Target, a DUF732 domain-containing protein from Mycobacteroides: MKVGRVSTLVGMAFLSLVNVTTPAARADDTDAEFVRQLNAAGIQTTGTKTGIGNDGRFICNALKMGYAQTSVQYYVKSQYPGYNEANARRFMSIATSTYCPNL

Starting design, a minibinder of 89 residues: SDAEEAREARAVLREVKAVRAKRGHPGAWDDIKAEAREELAAAGFDPDDLDLDDPDSYSLPVLRIQAAAAFRVIYRLMRRLGLPVGDDD

Predicted starting complex, target first:
């Protein structure tokens, strides 16, 4: 389900755990949360919120496909050349917790 | 340093090749090599003088180009598999 706009319905009686509905409809909110967490950790970002979120989703997907963390870290450093090793690892950690917390 | 980055890029390319073979996507490494050949030619290298299966012999600029090609092909594979990687381009 996509939520680019408000879709209010009567299902309010279930306060529930809609955590399972995290996919595309929450991409913009999730991307904003990712950038906010990066900034809170002192990691400077460049580019658009969507572009940064695409990098986060790429990281998560690559790890799920079996790629080593060191290869994904190289990707991060190639996208953000000013990052040292610690920043790249932290970027990956925040990306994983944001986009695939049960990895 | 350039030498350290070259070692990292070589390790990336070896690992990408191994994962693609292991996961049953045997054409993906060939797709990466084909993408890299086009980009190397555009950057002024002669891809016919390169063995794209042996990253140990390449300079860092060649390694960067081939690694970037690998990530683009992997990104396209993710989209083909329906993984959420964004709608853009």
């Amino acid at each position: 389900m996509k939520v680019g706009r408000v879709s209010t319905l009567v299902g309010m009686a279930f306060l529930s755990l809609v955590n399972v509905t995290t996919p595309a409809a929450r991409a913009d909110d999730t991307d904003a949360e990712f950038v906010r967490q990066l900034n809170a950790a002192g990691i400077q970002t460049t580019g658009t919120k969507t572009g940064i979120g695409n990098d986060g989703r790429f990281i998560c997907n690559a790890l799920k496909m079996g790629y080593a963390q060191t290869s994904v870290q190289y990707y991060v450093k190639s996208q953000y050349p000013g990052y040292n090793e610690a920043n790249a690892r932290r970027f990956m950690s925040i990306a994983t917790s944001t986009y695939c917390p049960n990895l | 340093s350039d030498a350290e980055e070259a070692r990292e890029a070589r390790a990336v390319l070896r690992e990408v090749k191994a994962v693609r073979a292991k996961r049953g996507h045997p054409g993906a490494w060939d797709d990466i090599k084909a993408e890299a050949r086009e980009e190397l030619a555009a950057a002024g290298f002669d891809p016919d003088d390169l063995d794209l299966d042996d990253p140990d012999s390449y300079s860092l600029p060649v390694l960067r180009i081939q690694a970037a090609a690998a990530f683009r092909v992997i990104y396209r594979l993710m989209r083909r598999l329906g993984l959420p990687v964004g709608d853009d381009d």

The site is mostly helical and rich in aromatic side chains. Helix 1 of the binder runs along target Y74, S71 and the loop residues Y67 and A68. Helix 3 covers target F58 and its neighbors N61, A62, M65 and Y75, and the binder's C-terminal loop begins beside target N61.

All structures and effects described here are computed predictions, with no binding measurements behind them. Each round alters the template, meaning the best design so far, and is compared with it.

## Round 1: F71L

F71L is evaluated for its predicted effect on binding, and the call is strongly unfavorable. Binder F71, on helix 3, sits against target F58, Y74 and Y75. With leucine there, the complex cannot be modelled with confidence. Leucine is hydrophobic but smaller and lacks a flat ring, so it probably cannot span this aromatic cluster. The template keeps F71.

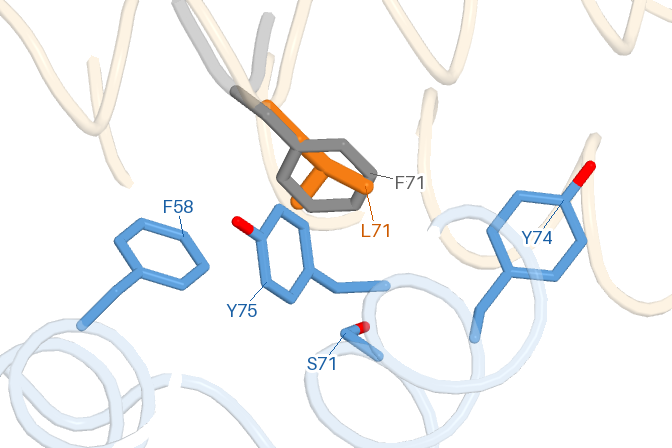
F71L beside target F58, S71, Y74 and Y75, with the old side chain in gray, the new one in orange and target residues in blue. In every panel, a dashed line is a polar contact in that particular model; a bond that most other predictions lack is treated as absent in the text.

## Round 2: E8M and E15W

Predicted binding under E8M and E15W together is severely impaired. Both lie on helix 1. In the template, E8 rests on target Y74 and forms a salt bridge with target K77, while E15 touches target Y67 and A68 and hydrogen bonds to target S71 and the A68 backbone.

The variant yields no reliable binding arrangement. A bulky tryptophan could not accept the hydrogen bonds that a carboxylate does, but this round alone cannot separate the two substitutions. Neither is kept.

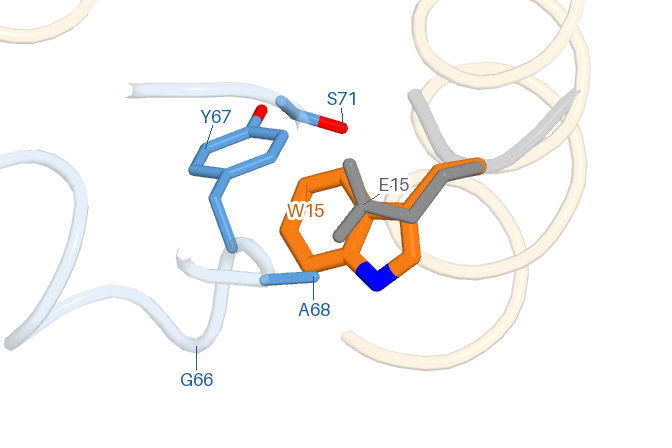
E15W, with the variant overlaid on the template's pose, near target G66, Y67, A68 and S71.

## Round 3: E8M and L50Y

In silico, the affinity of the variant carrying E8M and L50Y is on par with the template's. M8 still leans on target Y74. It gives up the salt bridge to target K77, but also removes a negative charge near target E85, and these effects may cancel. Binder position 50, in a loop, has no consistent target contact with either side chain.

The template is unchanged. Since E8M is tolerated here, E15W is the likelier cause of the loss in round 2.

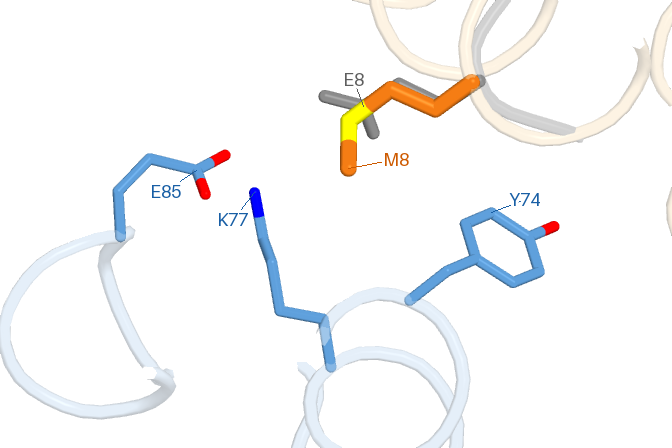
E8M with target Y74, K77 and E85.

## Round 4: E5S and I74F

For E5S combined with I74F, the predicted effect on binding is strongly unfavorable. Binder E5, early in helix 1, lies against target Y74 and hydrogen bonds to it. Binder I74, on helix 3, fits against target F58 and Y67.

No dependable model of the variant complex emerges. Serine may be too short to reach the tyrosine, and phenylalanine may crowd the target's rings. Either could account for the result, and both are dropped.

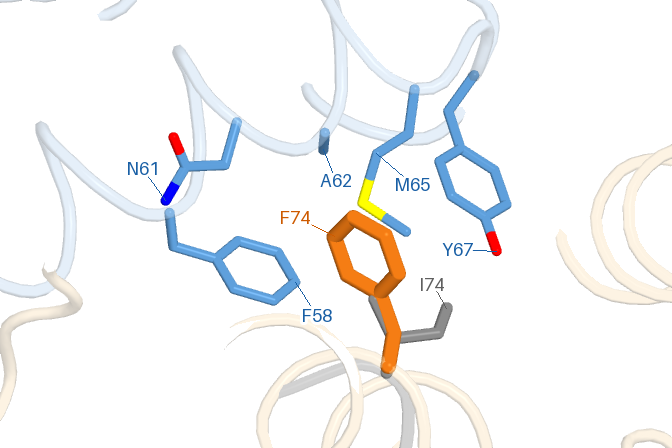
I74F, with the variant overlaid on the template's pose, among target F58, N61, A62, M65 and Y67.

## Round 5: R20L and Y75I

Modelled binding under R20L and Y75I is improved. On helix 1, the hydrogen bond from R20 to target Y67 gives way to a glancing contact from leucine. On helix 3, isoleucine rests against target F58 just as the binder's tyrosine did, while binder F71 loses its contact with that ring.

These contacts do not explain the gain, and neither substitution can be credited alone. Both enter the template.

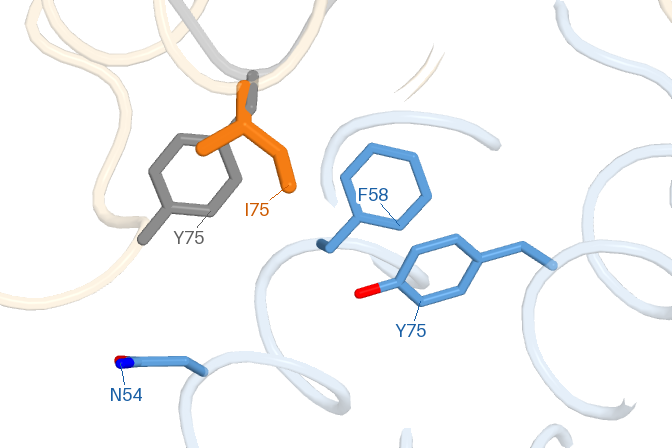
Binder Y75I near target N54, F58 and Y75.

## Round 6: E15D

The E15D variant's computed affinity rises above the template's. Aspartate keeps the hydrogen bonds to target S71 and the A68 backbone and still touches A68, though it lets go of target Y67. Elsewhere, binder R23 recovers a hydrogen bond to the target M65 backbone seen in the starting design, and binder V85 meets target F58.

Aspartate offers the same carboxylate on a shorter, less flexible side chain, which may let the binder settle closer. Together with round 2, this suggests that the position suits a compact hydrogen bond acceptor. D15 is carried forward.

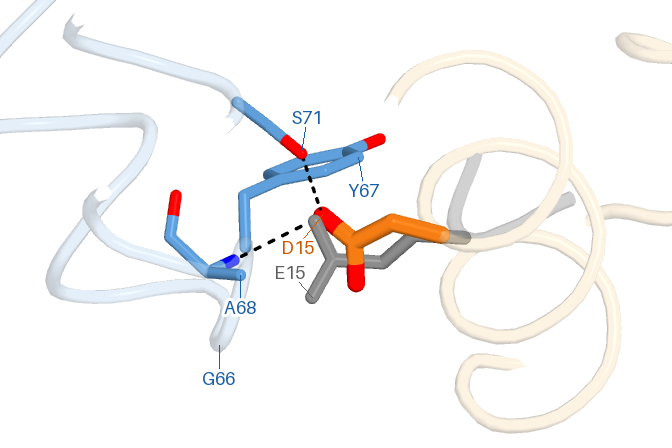
E15D alongside target G66, Y67, A68 and S71.

## Round 7: A67M and I74L

A67M and I74L are evaluated together, and the predicted effect on binding is unfavorable. Both are on helix 3. Binder A67 only grazes target Y74, whereas methionine lies firmly against it. Binder L74 keeps isoleucine's contacts with target F58 and Y67.

The visible cost falls on helix 1: E5 loses both its hydrogen bond and its packing with target Y74, and D15 no longer rests against target A68. Methionine may disturb the tyrosine, or leucine's different branching may shift the helices. Neither substitution is retained.

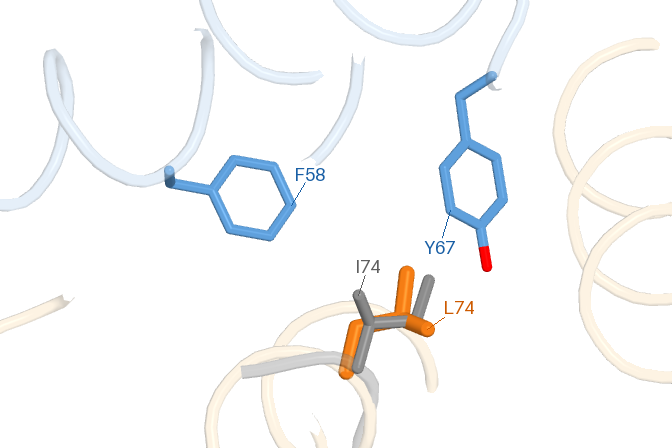
I74L with target F58 and Y67.

## Round 8: I75K

Binding under I75K is predicted to be preserved. Like isoleucine, the lysine lies against target F58, presumably through its hydrocarbon stem. It also reaches target Y75, touching it and forming a hydrogen bond.

The additions bring no clear benefit, perhaps because partly burying a charged, flexible side chain has its own cost. The template keeps I75.

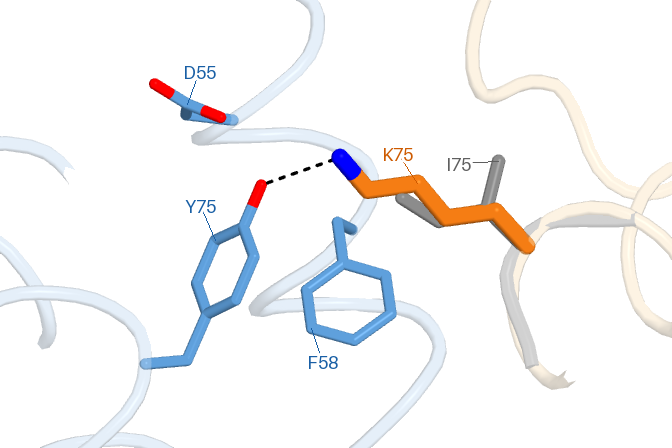
I75K near target D55, F58 and Y75.

## Round 9: V85W

In silico, V85W improves affinity over the template. In the binder's C-terminal loop, valine reaches only target F58, while tryptophan spreads across target N54, R57 and F58. The binder's G86 backbone gains a hydrogen bond to target N54, binder L83 picks up target M65, and binder D15 regains target Y67.

A broad indole ring is well suited to lying against aromatic, amide and arginine side chains, and it probably anchors the loop so that its neighbors can engage too. W85 joins the template.

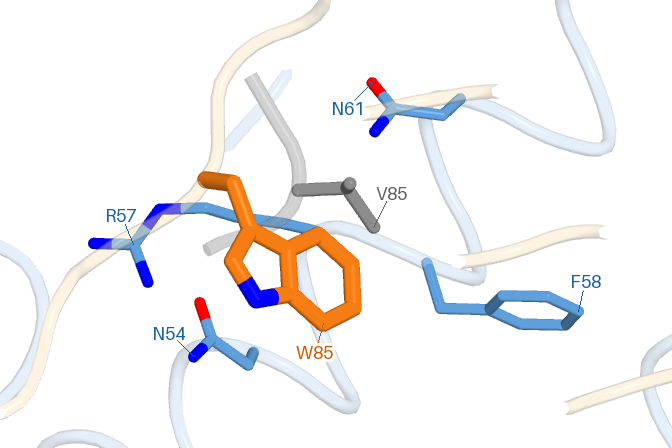
V85W with target N54, R57, F58 and N61.

## Round 10: P84W and W85L

The predicted call on P84W with W85L, which shifts the tryptophan one place earlier in the loop, is unfavorable. W84 takes over the patch of target N54, R57 and F58, and L85 makes no lasting target contact.

The backbone hydrogen bond to target N61 moves from binder position 84 to L83, which stops packing against N61, and the bond from binder G86 to target N54 disappears. Covering the same patch thus seems insufficient when the loop must rearrange to do it. P84 and W85 stay.

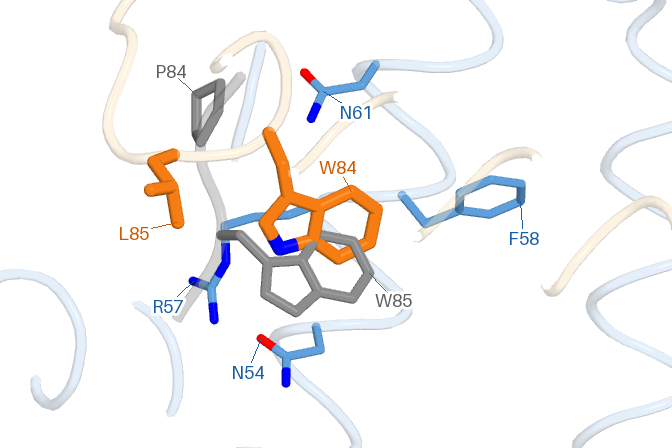
P84W and W85L beside target N54, R57, F58 and N61.

## Round 11: D89E

Modelled binding under D89E is preserved. This is the binder's last residue, and neither side chain contacts the target consistently. A slightly longer acid at a probably mobile chain end has little to act on, and the template keeps D89.

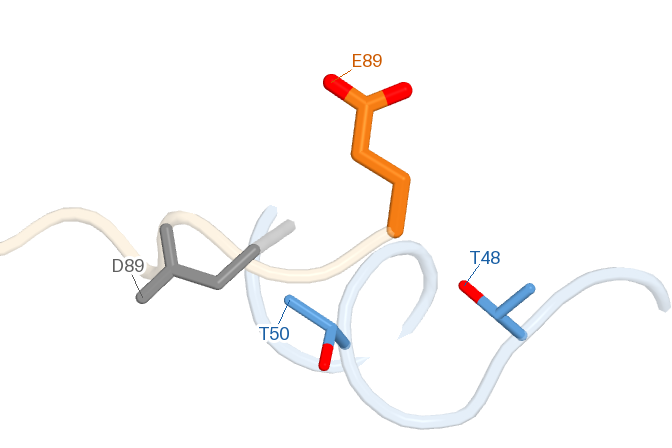
D89E, with the template binder overlaid on the variant's pose, near target T48 and T50.

## Round 12: L20V

The L20V variant's predicted affinity matches the template's. Leucine and valine alike only brush target Y67 from helix 1, so the exact size of this hydrophobic side chain seems to matter little. L20 remains.

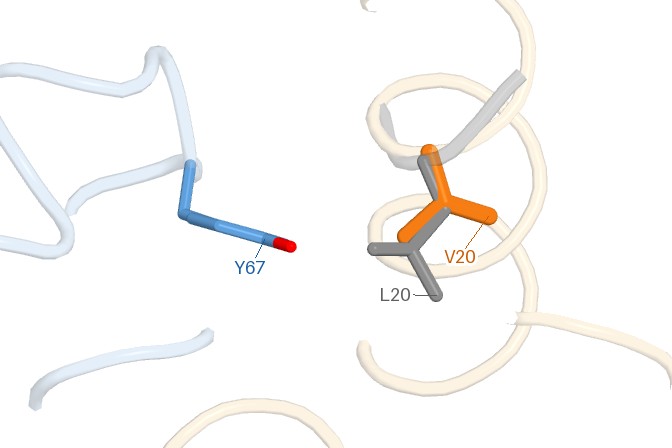
L20V beside target Y67.

## Round 13: P84L

P84L is assessed for its predicted effect on binding, and the call is strongly unfavorable. Leucine moves onto target N54, R57 and F58, the patch occupied by binder W85 in the template, and W85 acquires a contact with target A27. The backbone hydrogen bond to target N61 again passes to binder L83. Binder I75 gains target Y75, but binder M78 and L83 both lose target M65.

Both replacements of P84 produce a similar rearrangement. Proline's restricted backbone probably holds the loop in the register that presents W85 to its patch, and the template retains it.

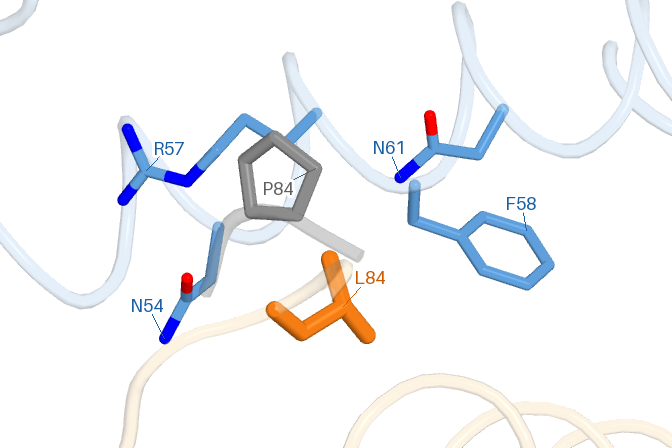
P84L, with the template binder overlaid on the variant's pose, near target N54, R57, F58 and N61.

## Round 14: V16I

Binding under V16I is expected to be preserved. On helix 1, both branched side chains sit against target Y67, and the extra carbon finds no new partner. Binder E4 no longer lies close to the like charge of target E85, without evident benefit. The template keeps V16.

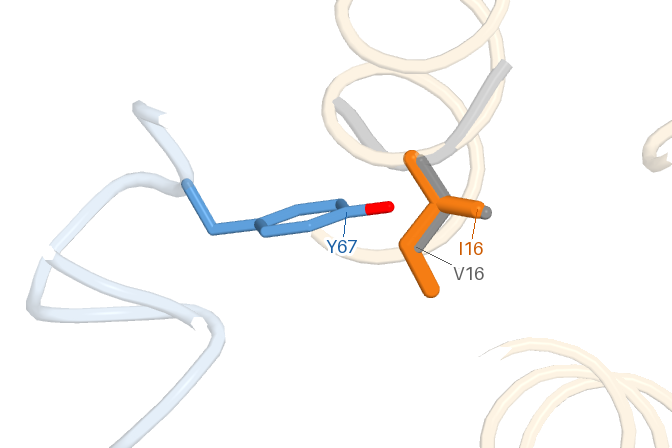
V16I against target Y67.

## Round 15: L83R

In silico, the L83R variant's affinity falls far below the template's. Leucine, in the loop after helix 3, nestles against target N61 and M65, whereas arginine only skims M65. The backbone hydrogen bonds from binder P84 to target N61 and from binder G86 to target N54 are both lost.

A long, charged side chain appears unable to replace this hydrophobic anchor, and the loop likely loosens as a result. L83 stays.

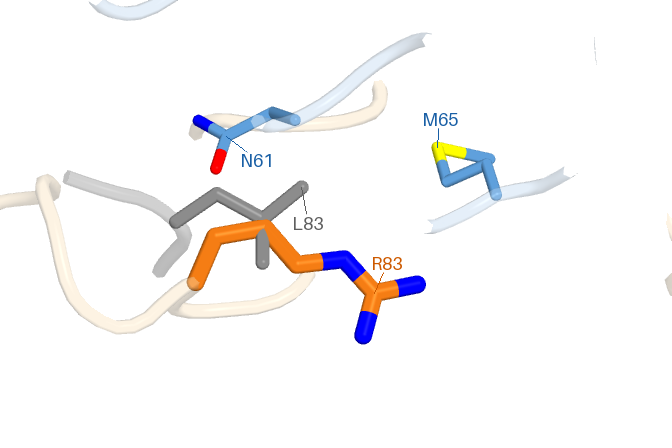
L83R with target N61 and M65.

## Round 16: A11Q

For A11Q, the predicted effect on binding is neutral. Binder position 11, on helix 1, is at the fringe of target S71 with either residue, and the glutamine amide finds no hydrogen bond partner on the target. The substitution is not adopted.

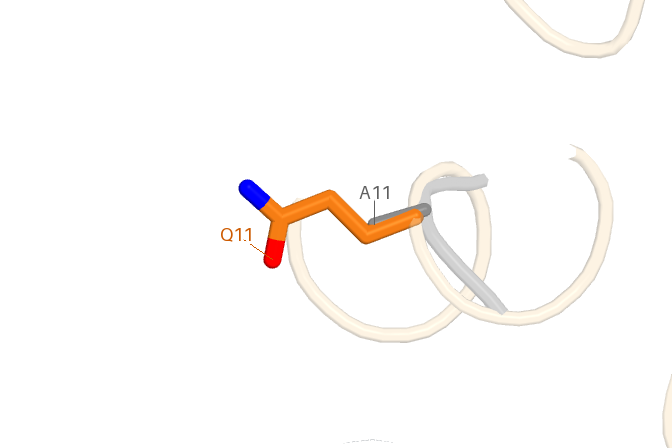
A11Q, with no target residue close enough to be drawn.

## The resulting design

The best design is the template from round 9, carrying E15D, R20L, Y75I and V85W. Its interface is modelled with confidence, and it is predicted to bind far better than the starting design.

Final sequence: SDAEEAREARAVLRDVKAVLAKRGHPGAWDDIKAEAREELAAAGFDPDDLDLDDPDSYSLPVLRIQAAAAFRVIIRLMRRLGLPWGDDD

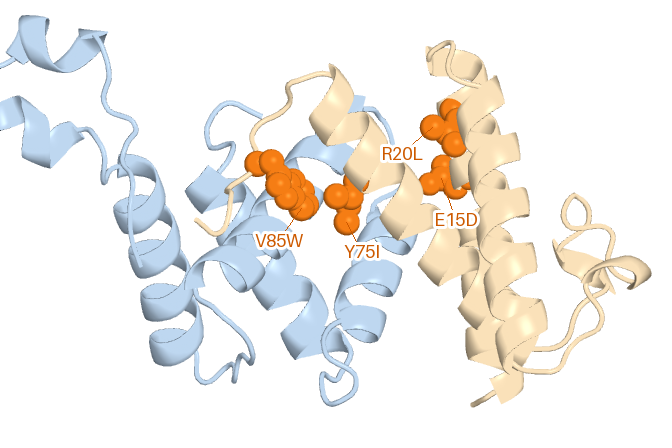
The final complex, with the target in pale blue, the binder in pale orange and side chains that differ from the start as orange spheres.

## What this target wants from a binder

The predictions favor a hydrophobic helix 3 over the target's aromatic cluster. Binder F71 contacts target F58, Y74 and Y75, and leucine is a poor stand-in. Binder I74 and M78 extend the cover to target Y67 and M65. Both replacements of I74 lose ground, though each comes with a second substitution.

On helix 1, they favor a short acid at binder position 15 for target S71 and the A68 backbone, with small hydrophobic residues at 16 and 19 against target Y67. Binder E5 is worth keeping on target Y74, although its role is never isolated.

In the C-terminal loop, they favor L83, P84 and W85 as a unit: a hydrophobic anchor on target N61 and M65, a rigid spacer, and a large aromatic on target N54, R57 and F58. Binder positions 8, 11, 20, 50, 75 and 89 appear more forgiving. The changes to avoid are a charged residue at 83, loss of the proline at 84, a smaller aliphatic residue at 71 and, probably, a bulky one at 15.